# Substitutions in a minibinder against a DUF1905 domain-containing protein

Target sequence: MKDNKVEKFLAKIEIIGINPFVYIPDETLKTIFIQANKEKGKIPVRIKIDGNEFQQTLIKYSGHWRLYLNTPMRKSANKEVGQTASFEISFDPEKRLTPIHPKFIDALEKNKEAKSIFDNLRPSLQLEIIKYLSHLKTEESIEKNIVRAINFLLGKERFIGRDKP

Starting binder: GLSKFELYELVMEALHDHGMENEFGEKFPEIIQMPEEKFFQAAQSFLKKVKKRLGATDELVQDFQMSMEQMKMEYDELQ

In silico complex, binder last:
Amino acid sequence: MKDNKVEKFLAKIEIIGINPFVYIPDETLKTIFIQANKEKGKIPVRIKIDGNEFQQTLIKYSGHWRLYLNTPMRKSANKEVGQTASFEISFDPEKRLTPIHPKFIDALEKNKEAKSIFDNLRPSLQLEIIKYLSHLKTEESIEKNIVRAINFLLGKERFIGRDKP
Amino acid sequence: GLSKFELYELVMEALHDHGMENEFGEKFPEIIQMPEEKFFQAAQSFLKKVKKRLGATDELVQDFQMSMEQMKMEYDELQ
């Protein structure tokens, strides 16, 4: 696929509640809408701030399109609420891939029965396990839930609301 | 109706898109692992916190509430 043209814009960092965000200028939005071939729903985008690339989704909330700024994005902007930062944006048409956590790969390699079962699961269930593990933040939670996932594959434990694979 | 994992994805994606991941940490991932009896109560409490932050008319809040009501009705019928 051809890469979409990157648009640059300046925007003041604002806050709603404790959620920092920027508004997207109308001309930039029009370009994104053309690239996405839609003006409704969630629009996936690639964002670049001070050389760092991020994946985000544009959402219309209360009549306004906003780009919310998570902690890594705010660190890249190195600006406070009320200040203006520079952004690059384009529509991201590619499906985001979730890599398998390296510790889960290791656990499957150490248990051939679990690996065989995992490899033969329907793709949607494989993805559920991979995505759930990818969202965990602490090493304790990651390690605990990899054990849960292995036991689930072996039929010994429930996982993510499912009784068995 | 939405499965638990479909609800999980809806909520986690919305938290990411609203920049709320750090505030809620791993609360919802732990909630989704609970047995159904505890899950509905814990998820409703979590929804109240999200509702205070986003407002009652927010699309995420409404989708979350509707999904919870459908899942609860389905669960109750199986009892």

All structures and binding effects here are computed rather than measured, and may be mistaken.

## Polar contacts across the interface

Step 1 combined E13K and E26Q. Binder E13 formed a salt bridge with target K42, while E26 hydrogen-bonded to target S141 and the backbone of K137 and T138. The variant ranked far lower than the start, with no reliable placement on the target. Both substitutions removed negative charge near target lysines, a plausible cause.

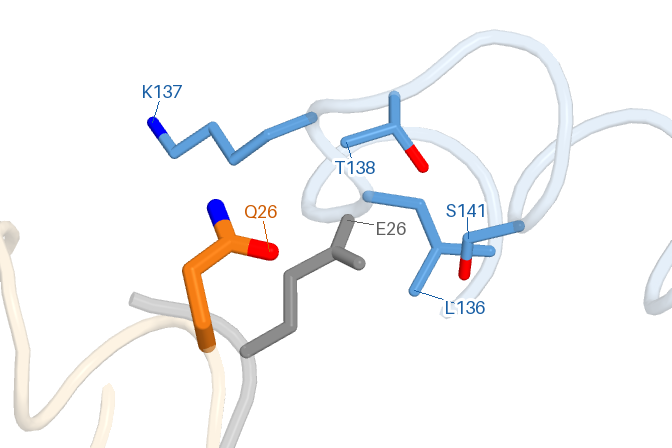
E26Q is overlaid on the earlier pose near L136, K137, T138 and S141, with the old side chain gray, the new one orange and target residues blue. Here and below, any dashes link polar atoms that lie close in one sampled model; the text counts only contacts that most of the models share.

Step 2 tried E13N and R53M, again replacing the partner of target K42, along with an arginine that touched target I18 and hydrogen-bonded to N19. This was far inferior by the score, and its binding mode was uncertain. Either lost polar contact could have mattered.

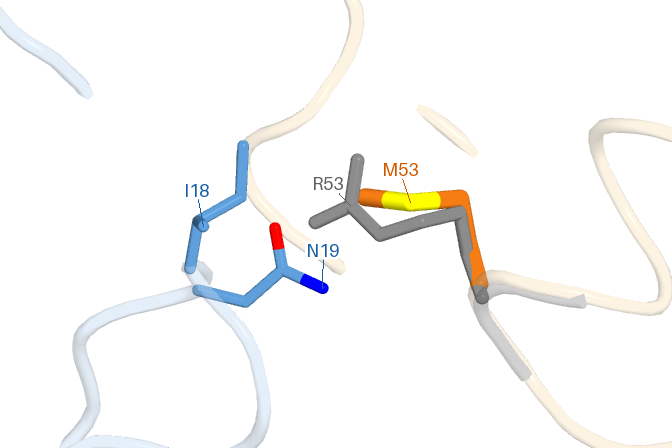
R53M is overlaid on the earlier pose beside target I18 and N19.

## The surface around target Y132 and I160

In step 3 came Q33F and E36I. Binder Q33 hydrogen-bonded to target Y132 and the I160 backbone, and E36 paired with target R158. The design ranked far lower and could not be placed with confidence. Hydrophobic side chains cannot supply those polar interactions, which may explain it.

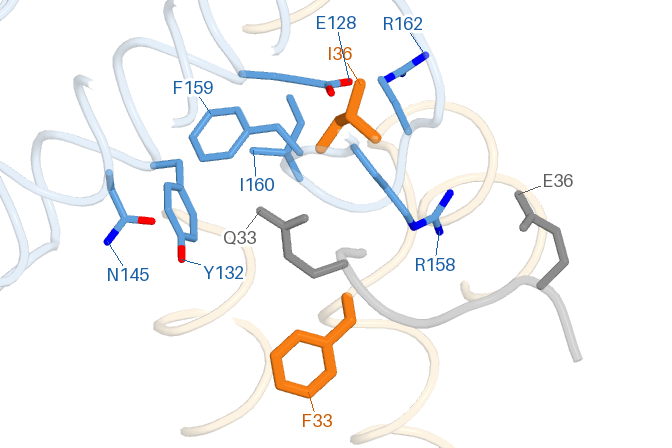
Q33F and E36I are shown with target Y132, R158, F159 and I160.

Step 4 paired I32V with T57D. Binder I32, in helix 2, rested against target Y132, while the binder's loop residue T57 had no consistent target contact. The result ranked far higher and became the working design. V32 touched target I160 as well as Y132, and binder Y8 now hydrogen-bonded to the Y132 backbone instead of H135. The smaller valine may have let the helices settle better, though D57, still without a steady contact, could have helped indirectly.

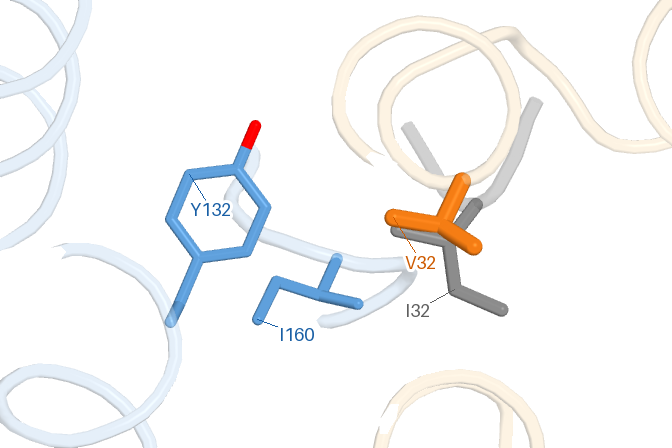
I32V is shown against target Y132 and I160.

Step 5 introduced P29Y and R53Q. Binder P29 lay against target Y132 and L136, with a backbone hydrogen bond to Y132; R53 by then only grazed target N19. Far inferior by the score, the variant had no dependable pose. Losing proline's compact, rigid ring was one possible reason.

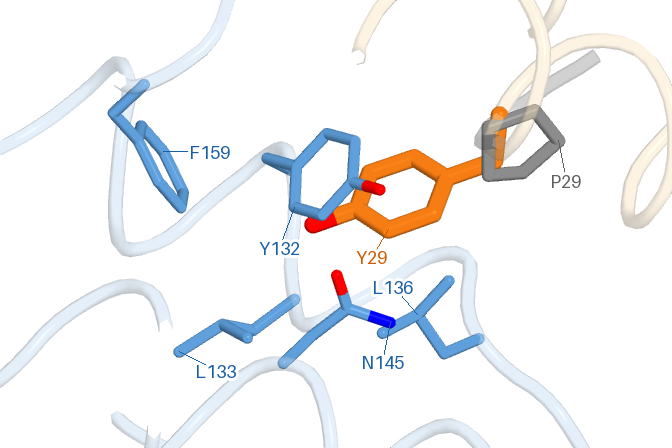
P29Y is overlaid on the earlier pose near target Y132 and L136.

P35I, step 6, replaced a binder loop proline that only brushed target R158. It ranked far lower, with its placement unresolved. So slight a contact explains little; the proline may have shaped the turn between helices 2 and 3.

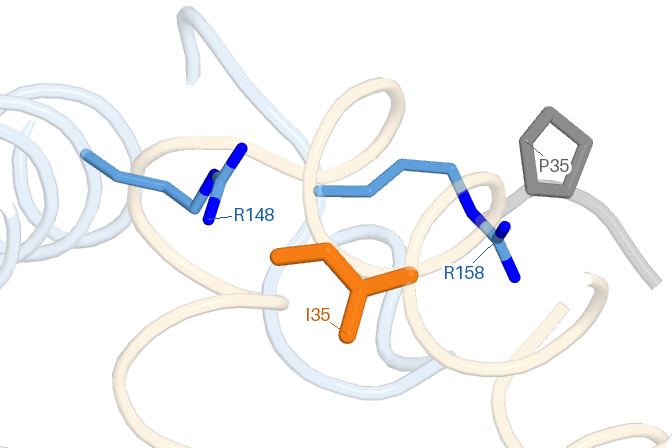
P35I is overlaid on the earlier pose near target R148 and R158.

Step 7 made F5G and P29K. Binder F5 leaned on target E128 and K131, and P29 on Y132 and L136. The pair was far inferior by the score and gave no trustworthy complex. Glycine removes the aromatic surface and tends to loosen helices, but the lost proline could equally have been responsible.

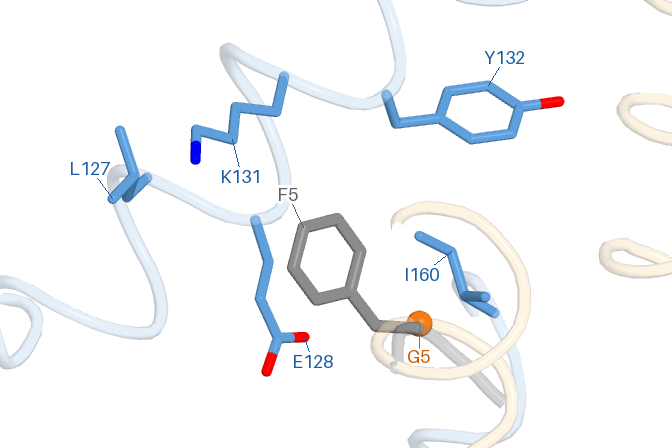
F5G is overlaid on the earlier pose near target E128, K131 and I160.

## Helix 1 and the loop that follows it

For step 8, the substitutions were K4M and E21Y. Binder K4 touched target I160 near the like-charged R158, and E21 formed a salt bridge with target K137. This design ranked far lower. M4 reached target I160 and G161, while Y21 lay against H135 and K137 and hydrogen-bonded to the H135 backbone. These contacts did not explain the drop.

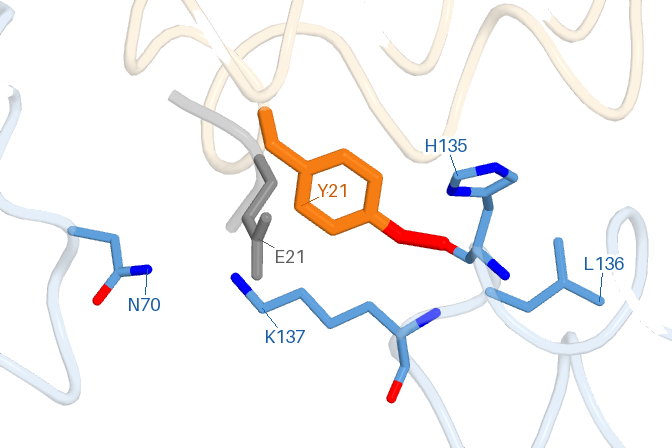
E21Y is shown with target H135, L136 and K137.

Step 9 changed the binder loop with G19Y and E23F, whose original residues only skimmed target Y68 and I18, respectively. The variant was far inferior by the score, with no convincing pose. The loop may have needed glycine's flexibility or lacked room for aromatic rings.

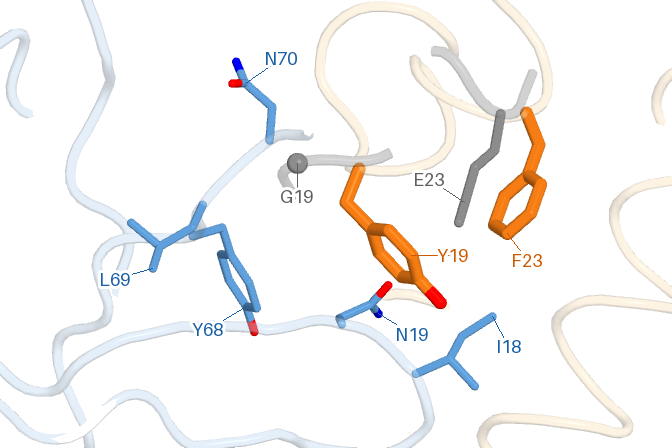
G19Y and E23F are overlaid on the earlier pose near target I18, N19 and Y68.

H16L and E21G made up step 10. Binder H16 hydrogen-bonded to target Q56, and E21 paired with K137. The outcome was a far lower rank and an uncertain placement. Neither replacement could make those side-chain bonds, though their separate effects were unknown.

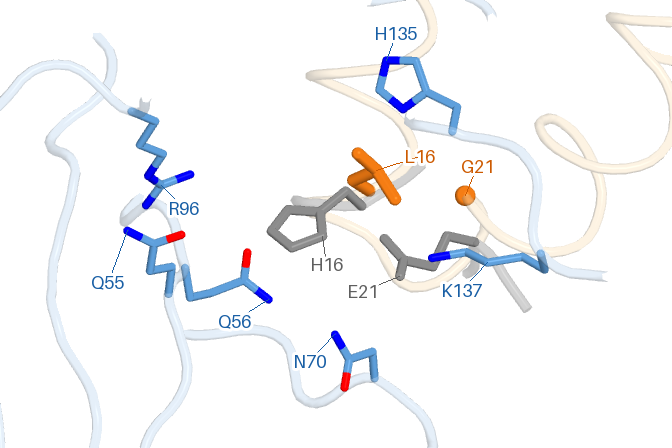
H16L and E21G are overlaid on the earlier pose near target Q56 and K137.

Step 11 was D17Q alone. Binder D17 had a salt bridge to target K42, a hydrogen bond to target T57 and contact with I59. The variant ranked higher and became the working design. Q17 lay against target Q56, and binder E59 gained contact with target Y61. Giving up a salt bridge for this is hard to explain from contacts, but glutamine's longer reach and greater preference for helices may have helped.

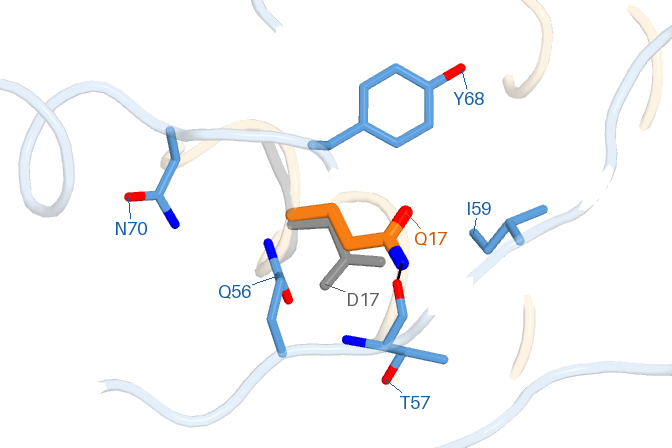
D17Q is shown near target Q56, T57 and I59, with the old binder overlaid on the new pose.

## Helix 2 and the surrounding contacts

Step 12 brought K4R and E26D. Binder K4 touched target I160 near R158; E26 lay along target L136 to T138, hydrogen-bonding to S141 and the K137 backbone. The pair was superior by the score, and both were carried forward. R4 also reached target G161, while D26 added hydrogen bonds to the side chain and backbone of T138, although binder E21 lost its salt bridge. The shorter acid probably fitted this target loop more closely, but neither substitution was tested alone.

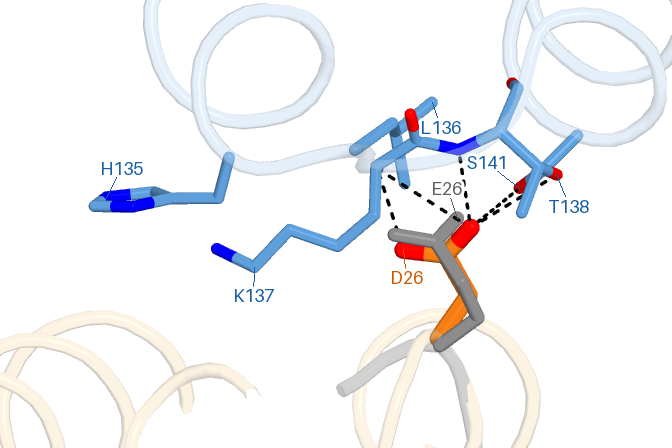
E26D is shown with target L136, K137, T138 and S141.

Step 13 tested R4L and Q33W. Binder R4 touched target I160 and G161, and Q33 sat among target Y132, R148, F159 and I160, hydrogen-bonded to Y132 and the I160 backbone. The design ranked far lower, without a credible pose. Tryptophan may have been too bulky there, though L4 could have contributed.

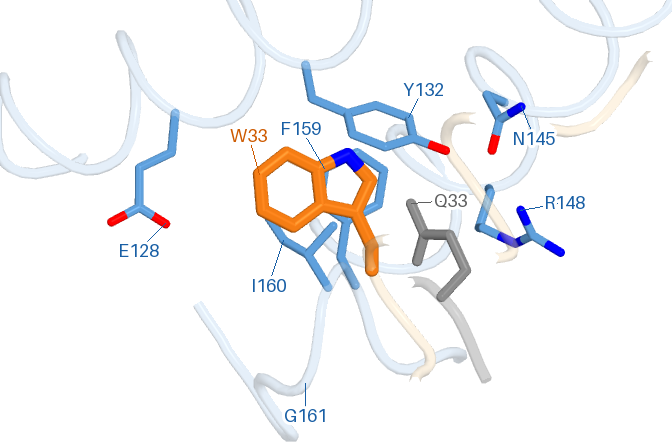
Q33W is overlaid on the earlier pose near target Y132, R148, F159 and I160.

Q33N, in step 14, shortened that same glutamine by one carbon. It was inferior by the score. N33 kept the hydrogen bonds to target Y132 and I160 but no longer touched R148 or F159, suggesting that glutamine's length mattered alongside its amide.

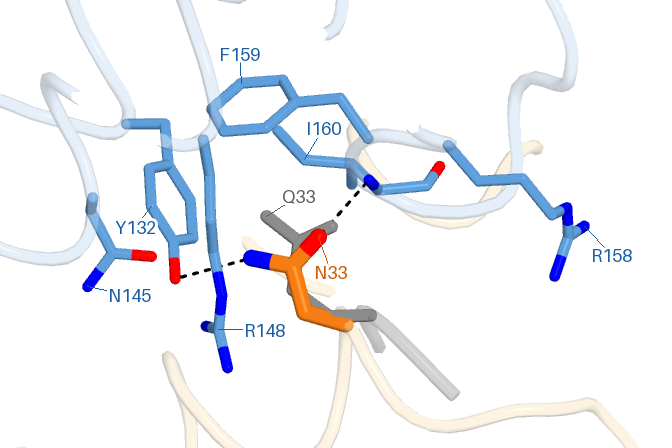
Q33N is shown with target Y132, R148, F159 and I160.

Step 15 joined M12Y with E30Y. Binder M12 rested on target H135, and E30 formed salt bridges with target K144 and R148. The variant ranked far lower, and its position on the target was unclear. Lost charge pairing or crowding at H135 could account for that.

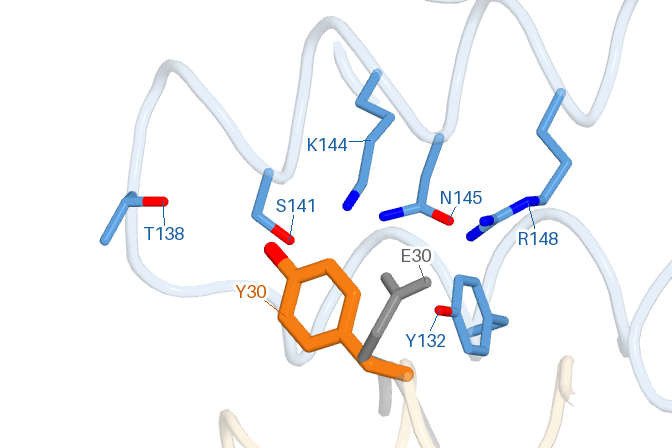
E30Y is overlaid on the earlier pose near target K144 and R148.

In step 16, F5Y and E30L replaced the ring touching target E128, K131 and I160 and the acid facing K144 and R148. This too was far inferior by the score, with no well-defined pose. Losing binder E30 was common to this step and the previous one, making it a suspect, although the added hydroxyl might also have fitted poorly.

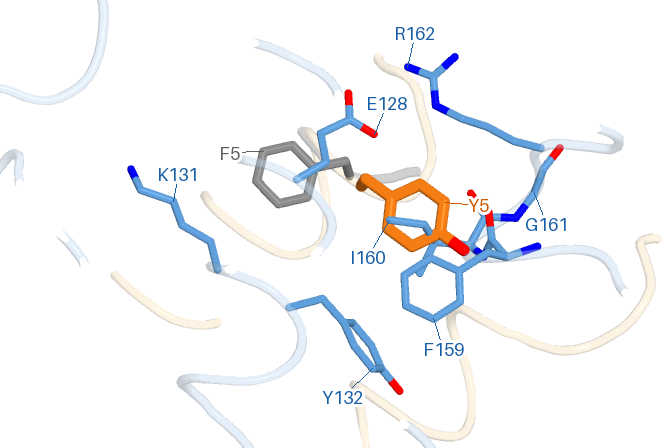
F5Y is overlaid on the earlier pose near target E128, K131 and I160.

Step 17 made only P29N, at the proline lying against target Y132 and L136. It ranked far lower. N29 kept the backbone hydrogen bond but no longer nestled against Y132. Binder Y8 lost its hydrogen bond to that tyrosine's backbone, and D26 lost its L136 contact and its hydrogen bond to K137. Proline therefore seemed to position neighboring contacts, consistent with the P29Y and P29K variants.

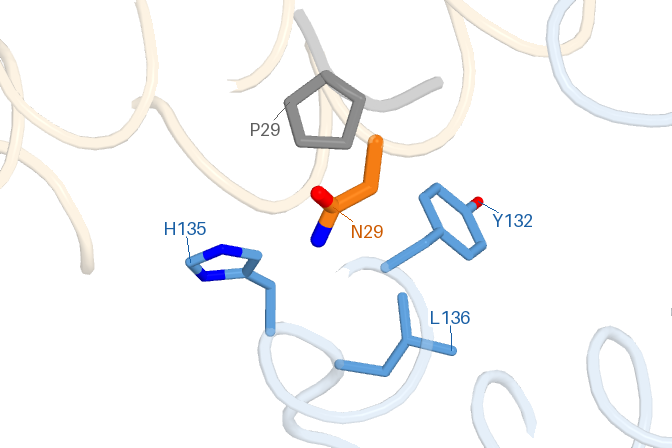
P29N is shown with target Y132, H135 and L136.

## The edge near target K42 and Y61

Step 18 combined L10F and E59Q. Binder L10 had only marginal contact with target K42, and E59 lay against target Y61. The variant was far inferior by the score and could not be reliably positioned. These modest contacts offered little explanation; phenylalanine might have disturbed the binder's own packing.

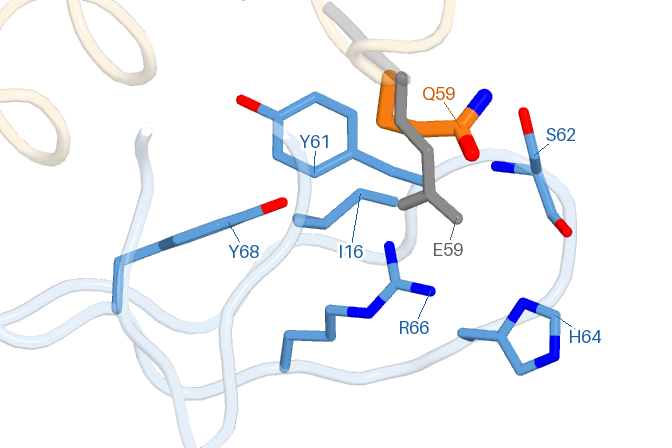
E59Q is overlaid on the earlier pose near target Y61.

## What the predictions favor

The best design came from step 12 and carried K4R, D17Q, E26D, I32V and T57D. It ranked far higher than the start, with a confidently predicted interface.

Final binder: GLSRFELYELVMEALHQHGMENEFGDKFPEIVQMPEEKFFQAAQSFLKKVKKRLGADDELVQDFQMSMEQMKMEYDELQ

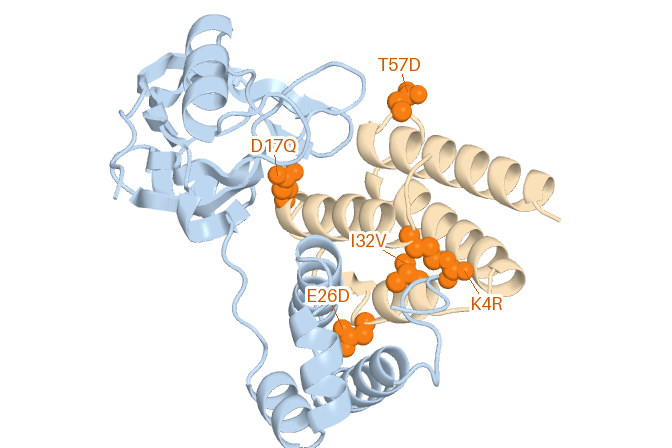
The final complex shows the target in pale blue and the binder in pale orange, with side chains changed from the start as orange spheres.

The predictions favor compact nonpolar residues against target Y132: binder P29, which also meets L136, and V32, which also meets I160. Beside them, binder position 33 suits glutamine, which combines hydrogen bonding with enough reach. On helix 1, binder F5, Y8 and M12 cover the target surface from E128 to H135, while position 17 favors glutamine over aspartate near target Q56 and T57.

Acids surround this center in the model. Binder D26 hydrogen-bonds to target K137, T138 and S141, while E9 pairs with target K131, E30 with K144 and R148, and E36 with R158. Much of the support for individual positions comes from contacts or paired substitutions, so it remains tentative.

The clearest changes to avoid are those tested alone: P29N, P35I and Q33N. The predictions also discourage removing the acids at binder positions 13 and 30 or swapping polar contacts for large hydrophobic side chains.